# Antibody Fv design against a helix-turn-helix regulator

The target is a helix-turn-helix transcriptional regulator from Pseudomonadota: MDKTERLFSIMDALRRHRRPITAAALAEEQKVSVRTLYRDIQTLIGLGAPIDGEAGVGYMLRPGFSCRR

The starting Fv, with its heavy chain (HC) and light chain (LC) each numbered sequentially: VH: EVQLLESGGGLVQPGGSLRLSCAASGFTFSTYEMSWVRQAPGKGLEWVSSIEPDGSNTYYADSVKGRFTISRDNSKNTLYLQMNSLRAEDTAVYYCAREPEPILSHTGGFDVWGQGTTVTVSS VL: QAVLTQPASLSASPGASASLTCTLRSGSSVNLTFTYWYQQKPGSPPQYLLRYLSDSNKQQGSGVPSRFSGSKDASANAGILLISGLQSEDEADYYCMIFHEVNDVFGGGTKLTVL

Structure prediction before any mutation:
Amino acid sequence: MDKTERLFSIMDALRRHRRPITAAALAEEQKVSVRTLYRDIQTLIGLGAPIDGEAGVGYMLRPGFSCRR
Amino acid sequence: EVQLLESGGGLVQPGGSLRLSCAASGFTFSTYEMSWVRQAPGKGLEWVSSIEPDGSNTYYADSVKGRFTISRDNSKNTLYLQMNSLRAEDTAVYYCAREPEPILSHTGGFDVWGQGTTVTVSS
Amino acid sequence: QAVLTQPASLSASPGASASLTCTLRSGSSVNLTFTYWYQQKPGSPPQYLLRYLSDSNKQQGSGVPSRFSGSKDASANAGILLISGLQSEDEADYYCMIFHEVNDVFGGGTKLTVL
């Protein structure tokens, strides 16, 4: 899976989870290291993704992100 | 003032061992990912190893995997690198480096560097 | 193939601008990858200059003059360090770095000479 496909997969996973998901759990779902997952989250935030949370706590999409792409 | 200070370098024979230390001050050490980066004489920078803030995960360049062990003692604000089975190509200045801790996740990179400690592997 | 390619050397005059390139290889896209830049003077450790993903997501290192800036050339798949108003103290080695898979990967470095 190339990086673009992985980034979209991470966004889909964040949409599916109604509560914050830890970096470890998300990395397991995406079959990457936690280190890779942290960088992917930062890339998504840098591209404008509305992600809230902290590295040791968990991540979620901000409320109100509902635009179809 | 944020500071990193490496020690433990020296002259060692091939196959020998050394343990490097990096004393950290001026920041909350336990919340930062820490790394070792080396530079052979007259050469560029090479990432060696990284360790998560709580020590739960460690990462190594292929060139050192199985020979080097990164560790940390958060109660002493100290990073370590145990180097075993040393080879001539391990000759370098070894830098301790800090990854920035952003609010939302680790962004990568090295915002603070120590002065380095020199390791020479020679017969 | 190397993950990053930097030219080995570059010369520029005082007061001019230097554009240092860092070409991403091995499938990495400059549009999806932070590029980190470091300056190293002889006998000293590297110093963090900046990181760049986009104009809306970049960070200048503490105390780094604003004449150092990051950008990218998407058509060349390259990160760029721009140094304007060159001064003699800017003569140094410059390294770019990216995260690739589980590794931090440095370019080979560019020696900048200010003549």

All structures and binding effects described here are computed, and none has been measured.

## The surface around target Arg35 and Arg39

The first variant, HC p.Tyr59Gln in CDR-H2, is predicted to bind more weakly than the starting design. HC Tyr59 lies against target Arg35, and an aromatic ring plausibly gives arginine a better surface than a flexible amide does. The variant cannot be placed reliably on the target, so that explanation is tentative. The starting design remains the baseline.

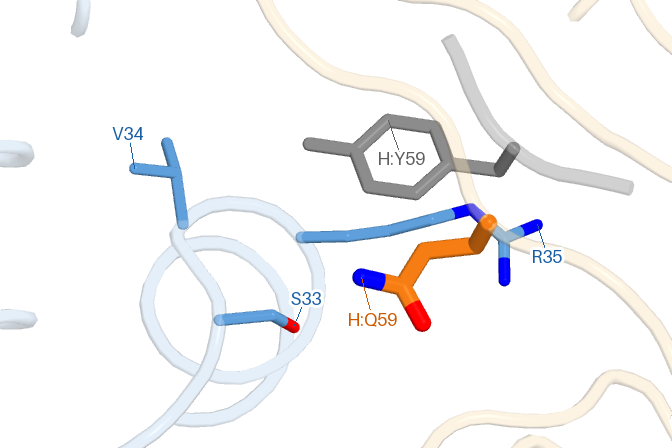
HC p.Tyr59Gln beside target Ser33, Val34 and Arg35, with the old side chain gray, the new one orange and target residues blue. In every panel, a dashed line is a polar contact in that particular model; some don't hold up in repeat predictions, and the text doesn't count them.

LC p.Phe99Glu, in CDR-L3, gives a predicted gain and becomes the baseline. The phenylalanine rests against target Arg35, Thr36 and Arg39, whereas the glutamate lies along Arg39 and forms a salt bridge with it. The backbones of LC Glu101, Val102 and Asn103 also acquire hydrogen bonds to that arginine. Surrounding its positive charge with polar partners apparently outweighs losing its salt bridge to HC Glu33, along with the backbone hydrogen bonds from HC Leu104 to target Tyr59 and from LC Glu101 to target Thr36.

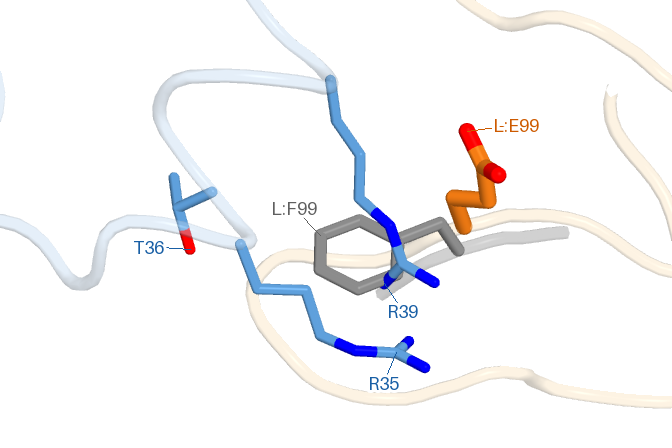
LC p.Phe99Glu with target Arg35, Thr36 and Arg39.

## CDR-L1 and the surrounding loops

Combining HC p.Ser105Thr, LC p.Leu32Val and LC p.Asp104Asn leaves predicted binding about the same. LC Val32 keeps the contacts with target Lys3 and adds Leu7, while HC Thr105 only grazes the target. In CDR-L3, neutral LC Asn104 trades salt bridges with target Arg35 and Arg39 for a hydrogen bond to Arg39. Gains and losses may cancel, and the swaps are not kept.

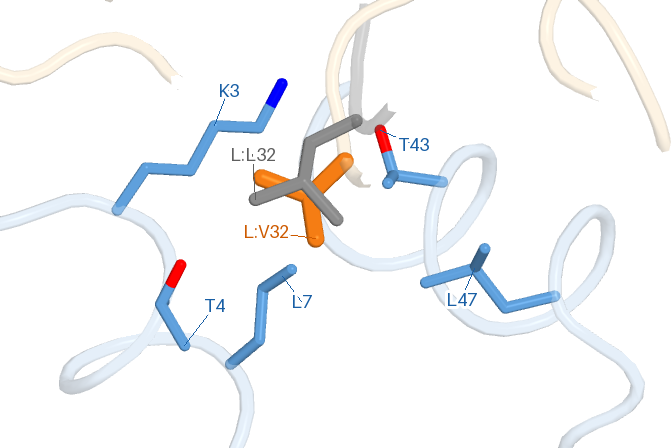
LC p.Leu32Val among target Lys3, Thr4, Leu7, Thr43 and Leu47.

Together, HC p.Thr107Val, LC p.Thr33Tyr and LC p.Phe34Trp are predicted to boost binding. The larger LC Tyr33 settles against target Lys3, which the threonine hardly reaches. LC Trp34, whose ring NH is a donor that phenylalanine lacks, hydrogen-bonds to the backbone of target Gln42. LC Asn57 also gains a hydrogen bond to the backbone of target Gly46. HC position 107 has no lasting contact in either form, so the aromatic swaps are the likelier contributors, though neither is tested alone. All three enter the baseline.

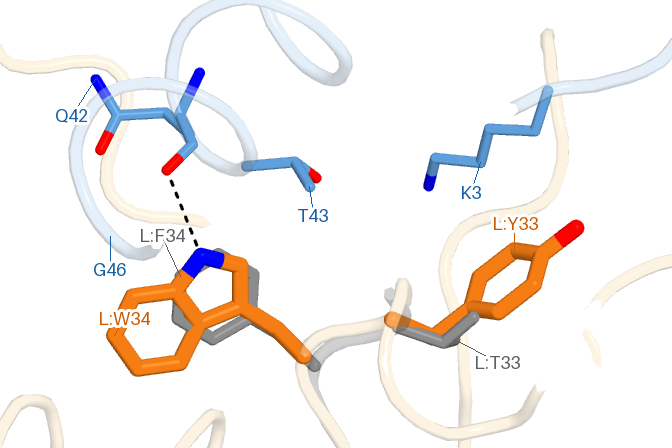
LC p.Phe34Trp and LC p.Thr33Tyr with target Lys3, Gln42, Thr43 and Gly46.

A variant carrying HC p.Ser50His, LC p.Leu32Tyr and LC p.Glu99Thr is predicted to bind much more weakly and is dropped. In the baseline, HC Ser50 hydrogen-bonds to target Arg35, LC Leu32 fits against target Lys3 and Thr4, and LC Glu99 pairs with target Arg39. Crowding by the new rings and loss of the charge are both possible causes, but there is no dependable model of the complex to separate them.

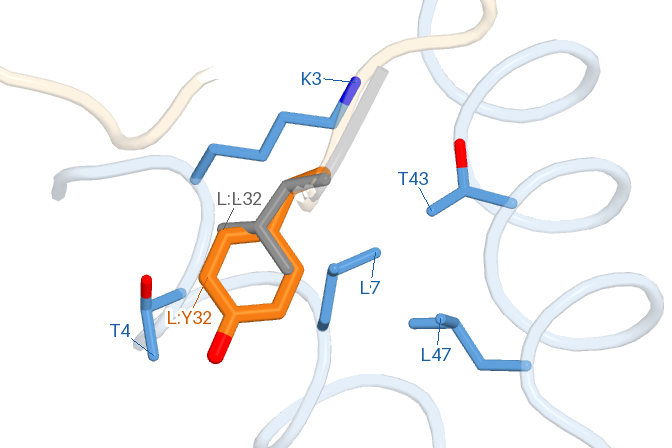
LC p.Leu32Tyr near target Lys3, Thr4, Leu7, Thr43 and Leu47.

## Along the target helix from Arg35 to Ile45

HC p.Glu33Trp, in CDR-H1, makes little predicted difference. A salt bridge to target Arg35 gives way to ring contacts with Arg35 and Tyr38. Aromatic packing seems able to stand in for charge pairing at this position, and the baseline keeps its glutamate.

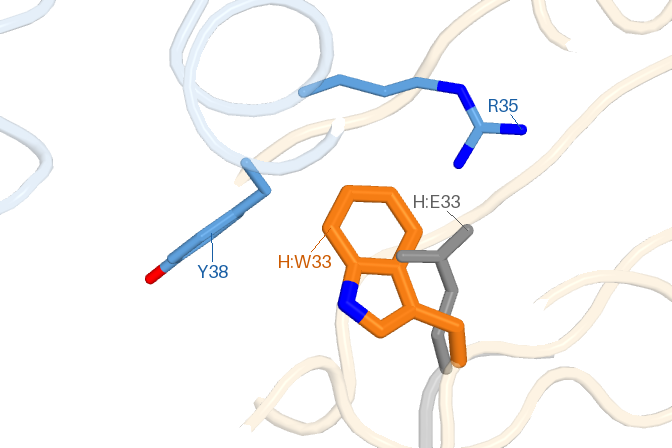
HC p.Glu33Trp beside target Arg35 and Tyr38.

The swaps HC p.His106Leu, LC p.Ser28Ile, LC p.Glu99Leu and LC p.Asn103Asp produce a large predicted loss and are discarded. HC His106 and LC Ser28 only brush the target beforehand, and LC Asn103 reaches target Arg39 through its backbone. That leaves removal of the LC Glu99 salt bridge as the leading suspect, although the variant's own contacts are too uncertain to read.

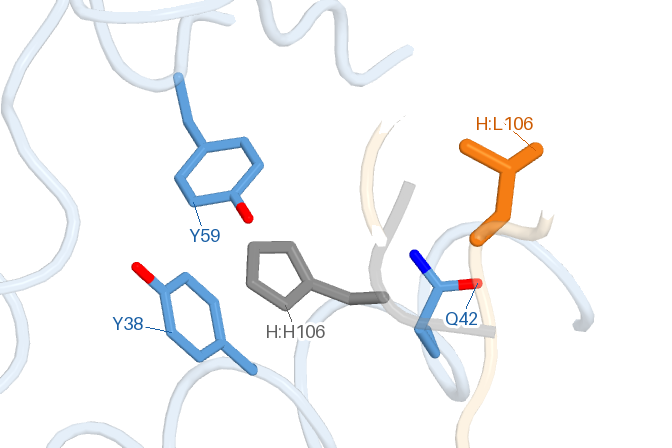
HC p.His106Leu, superimposed on the baseline's pose, with target Tyr38, Gln42 and Tyr59.

HC p.Glu33Ala, HC p.His106Asn and LC p.Glu99Thr are jointly predicted to diminish binding sharply. HC Ala33 loses hold of target Arg35, and LC Thr99 still touches target Arg39 but cannot balance its charge. HC position 106 remains marginal. Losing salt bridges to both arginines is the likely cost, with the share of each unknown. The baseline stands.

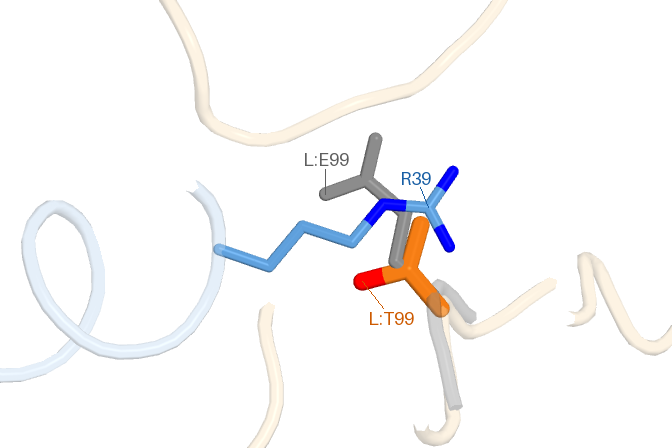
LC p.Glu99Thr beside target Arg39.

With LC p.Ser28His, LC p.Glu99Leu and LC p.Val102Gly, the Fv is predicted to bind far more weakly, so none is retained. Leucine cannot replace the salt bridge to target Arg39. Glycine removes the valine side chain that rests on target Arg35, and may loosen a backbone that hydrogen-bonds to both arginines. These inferences come from the baseline, since the variant's placement is unresolved.

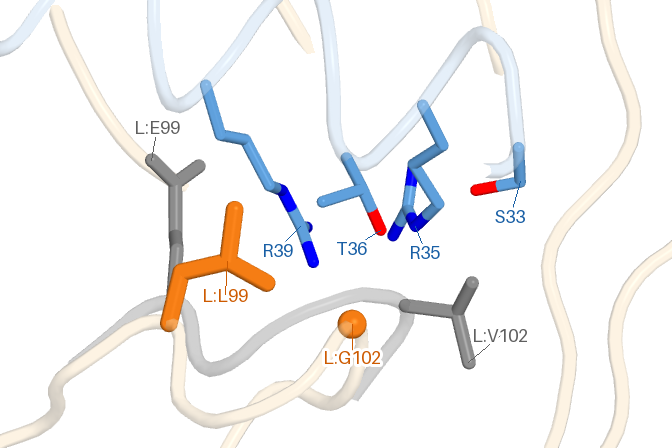
LC p.Glu99Leu and LC p.Val102Gly, superimposed on the baseline's pose, with target Ser33, Arg35, Thr36 and Arg39.

Next, HC p.Ile103Leu, HC p.Ser105Asn and LC p.Glu99Trp bring a predicted loss and are set aside. In CDR-H3, HC position 103 shifts from target Tyr38 to Glu54 and Ala55, while HC Asn105 skims target Ile45. LC Trp99 covers target Arg39 and Gln42 without a salt bridge. Its broad ring may explain why this loss is smaller than those involving threonine or leucine there, but the accompanying swaps differ too.

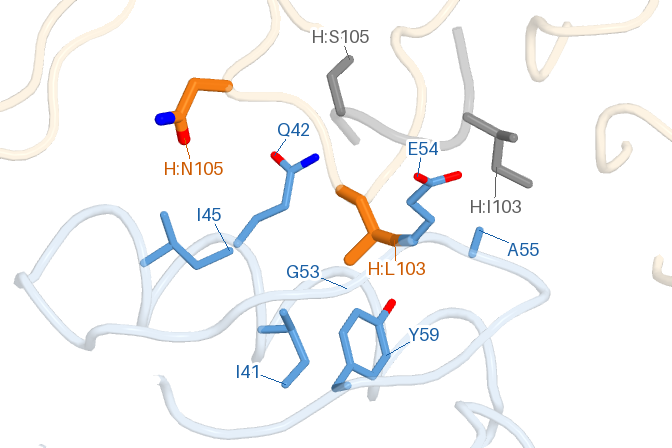
HC p.Ile103Leu and HC p.Ser105Asn, with the old binder superimposed on the new pose, near target Gln42, Ile45, Glu54 and Ala55.

## The light chain near target Arg6 and Gly46

LC p.Glu101Asp, in CDR-L3, is predicted to be roughly neutral and is not adopted here. Both acids form a salt bridge with target Arg6 and a backbone hydrogen bond to target Arg39, suggesting that the position tolerates either side-chain length.

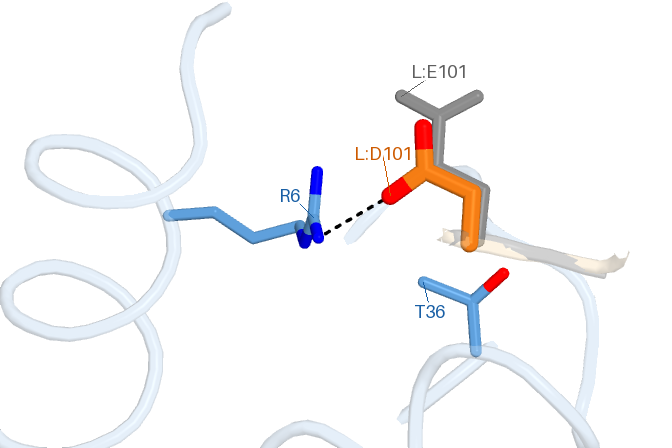
LC p.Glu101Asp with target Arg6 and Thr36.

The CDR-L2 variant LC p.Leu53Ile is predicted to bind more tightly and becomes the baseline. Isoleucine keeps the contacts with target Gly46 and Leu47 and also reaches Thr43, while LC Trp34 now packs against target Gln42 and Gly46. Branching closer to the backbone probably fits better against this stretch of helix, where glycine leaves room for a close approach.

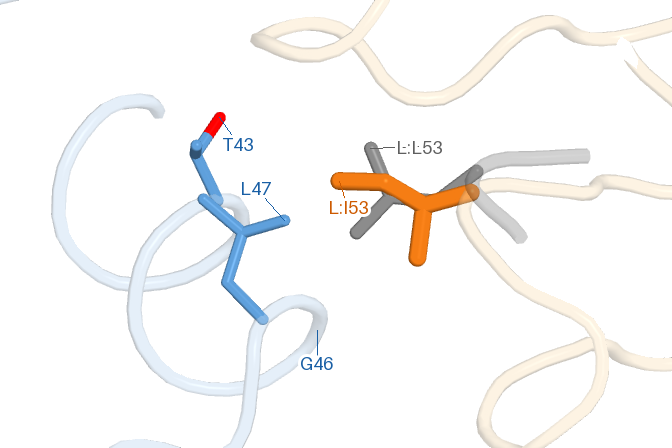
LC p.Leu53Ile beside target Thr43, Gly46 and Leu47.

LC p.Ser29Asn, LC p.Ser54Thr, LC p.Glu101Asp and LC p.Asn103Asp together yield a predicted gain, and all are carried forward. LC Asp101 forms a salt bridge with target Arg6 that the glutamate lacks in this baseline's model, although the same swap alone is neutral in the earlier background. LC Asp103 keeps its backbone hydrogen bond to target Arg39 and adds negative charge nearby, which may help. LC Asn29 has no stable contact, and LC Thr54 touches only lightly. No single swap can take the credit.

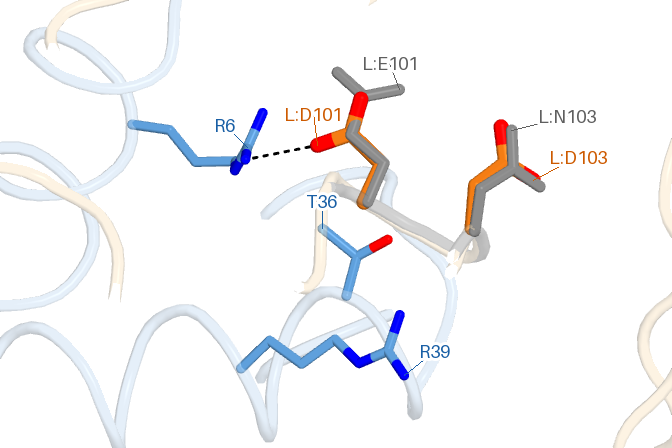
LC p.Glu101Asp and LC p.Asn103Asp with target Arg6, Thr36 and Arg39.

## Packing by the heavy-chain loops and CDR-L1

The combination of HC p.Tyr59Glu, HC p.Leu104Thr, LC p.Leu32Asn and LC p.Tyr33Phe is predicted to diminish binding and is not kept. HC Thr104 loses the leucine's contact with target Ala55, and HC Glu59 touches target Arg35 without forming a salt bridge. LC Asn32 adds a hydrogen bond to target Thr4 and contact with Leu7, while LC Phe33 stays against target Lys3. Reduced nonpolar and aromatic surface may be responsible, consistent with the glutamine result at HC position 59.

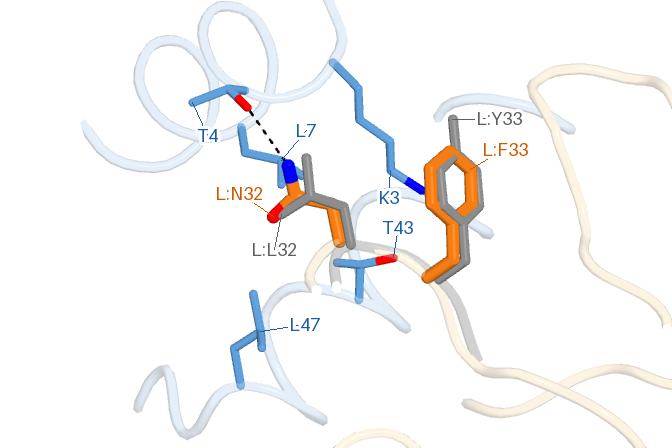
LC p.Leu32Asn and LC p.Tyr33Phe among target Lys3, Thr4, Leu7, Thr43 and Leu47.

In CDR-H3, HC p.Ile103Gly, HC p.Ser105Ile and HC p.His106Pro leave predicted binding essentially unchanged. Glycine gives up contacts with target Tyr38, Gly53, Glu54, Ala55 and Tyr59, and HC Pro102 also leaves target Tyr38. In exchange, HC Ile105 meets target Gln42, Ile45 and Tyr59, while HC Pro106 rests on target Tyr38 and makes a backbone hydrogen bond to Gln42. The loop appears to compensate by relocating its contacts, and the baseline stays.

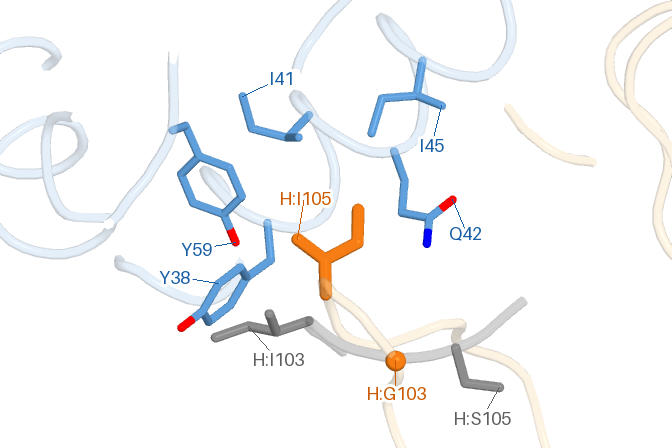
HC p.Ile103Gly and HC p.Ser105Ile, with the old binder superimposed on the new pose, near target Tyr38, Gln42, Ile45 and Tyr59.

## The interface as a whole

The best design is predicted to bind far more tightly than the start. It carries HC p.Thr107Val and the LC swaps p.Ser29Asn, p.Thr33Tyr, p.Phe34Trp, p.Leu53Ile, p.Ser54Thr, p.Phe99Glu, p.Glu101Asp and p.Asn103Asp.

Its sequence: VH: EVQLLESGGGLVQPGGSLRLSCAASGFTFSTYEMSWVRQAPGKGLEWVSSIEPDGSNTYYADSVKGRFTISRDNSKNTLYLQMNSLRAEDTAVYYCAREPEPILSHVGGFDVWGQGTTVTVSS VL: QAVLTQPASLSASPGASASLTCTLRSGSNVNLYWTYWYQQKPGSPPQYLLRYITDSNKQQGSGVPSRFSGSKDASANAGILLISGLQSEDEADYYCMIEHDVDDVFGGGTKLTVL

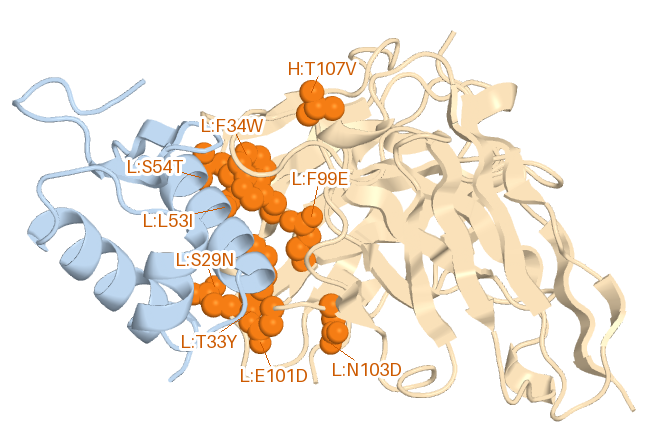
The final complex, with the target pale blue, the binder pale orange and side chains that differ from the start as orange spheres.

Above all, the predictions favor an acidic cradle for target Arg35 and Arg39. LC Glu99 has the clearest support, joined by salt bridges from HC Glu33, HC Glu99 and LC Asp104, and hydrogen bonds from HC Ser50 and the backbone of LC positions 101 to 103. They also favor aromatic HC Tyr59 against target Arg35, and accept either acid at LC position 101, facing target Arg6.

Around target Gln42 to Leu47, the models prefer close packing from branched LC Ile53, alongside the ring and hydrogen bond of LC Trp34. LC Leu32 and Tyr33 cover target Lys3, though the evidence for the CDR-L1 residues comes only from combined swaps. CDR-H3 supplies nonpolar contact near target Tyr38 and Tyr59, apparently in more than one workable arrangement.

The main thing to avoid is replacing LC Glu99 with an uncharged residue, since every variant that does so shows a predicted loss. Trading the HC Tyr59 ring for a flexible polar side chain also looks unfavorable. With less certainty, so do extra bulk at HC position 50 or LC position 32, and glycine at LC position 102.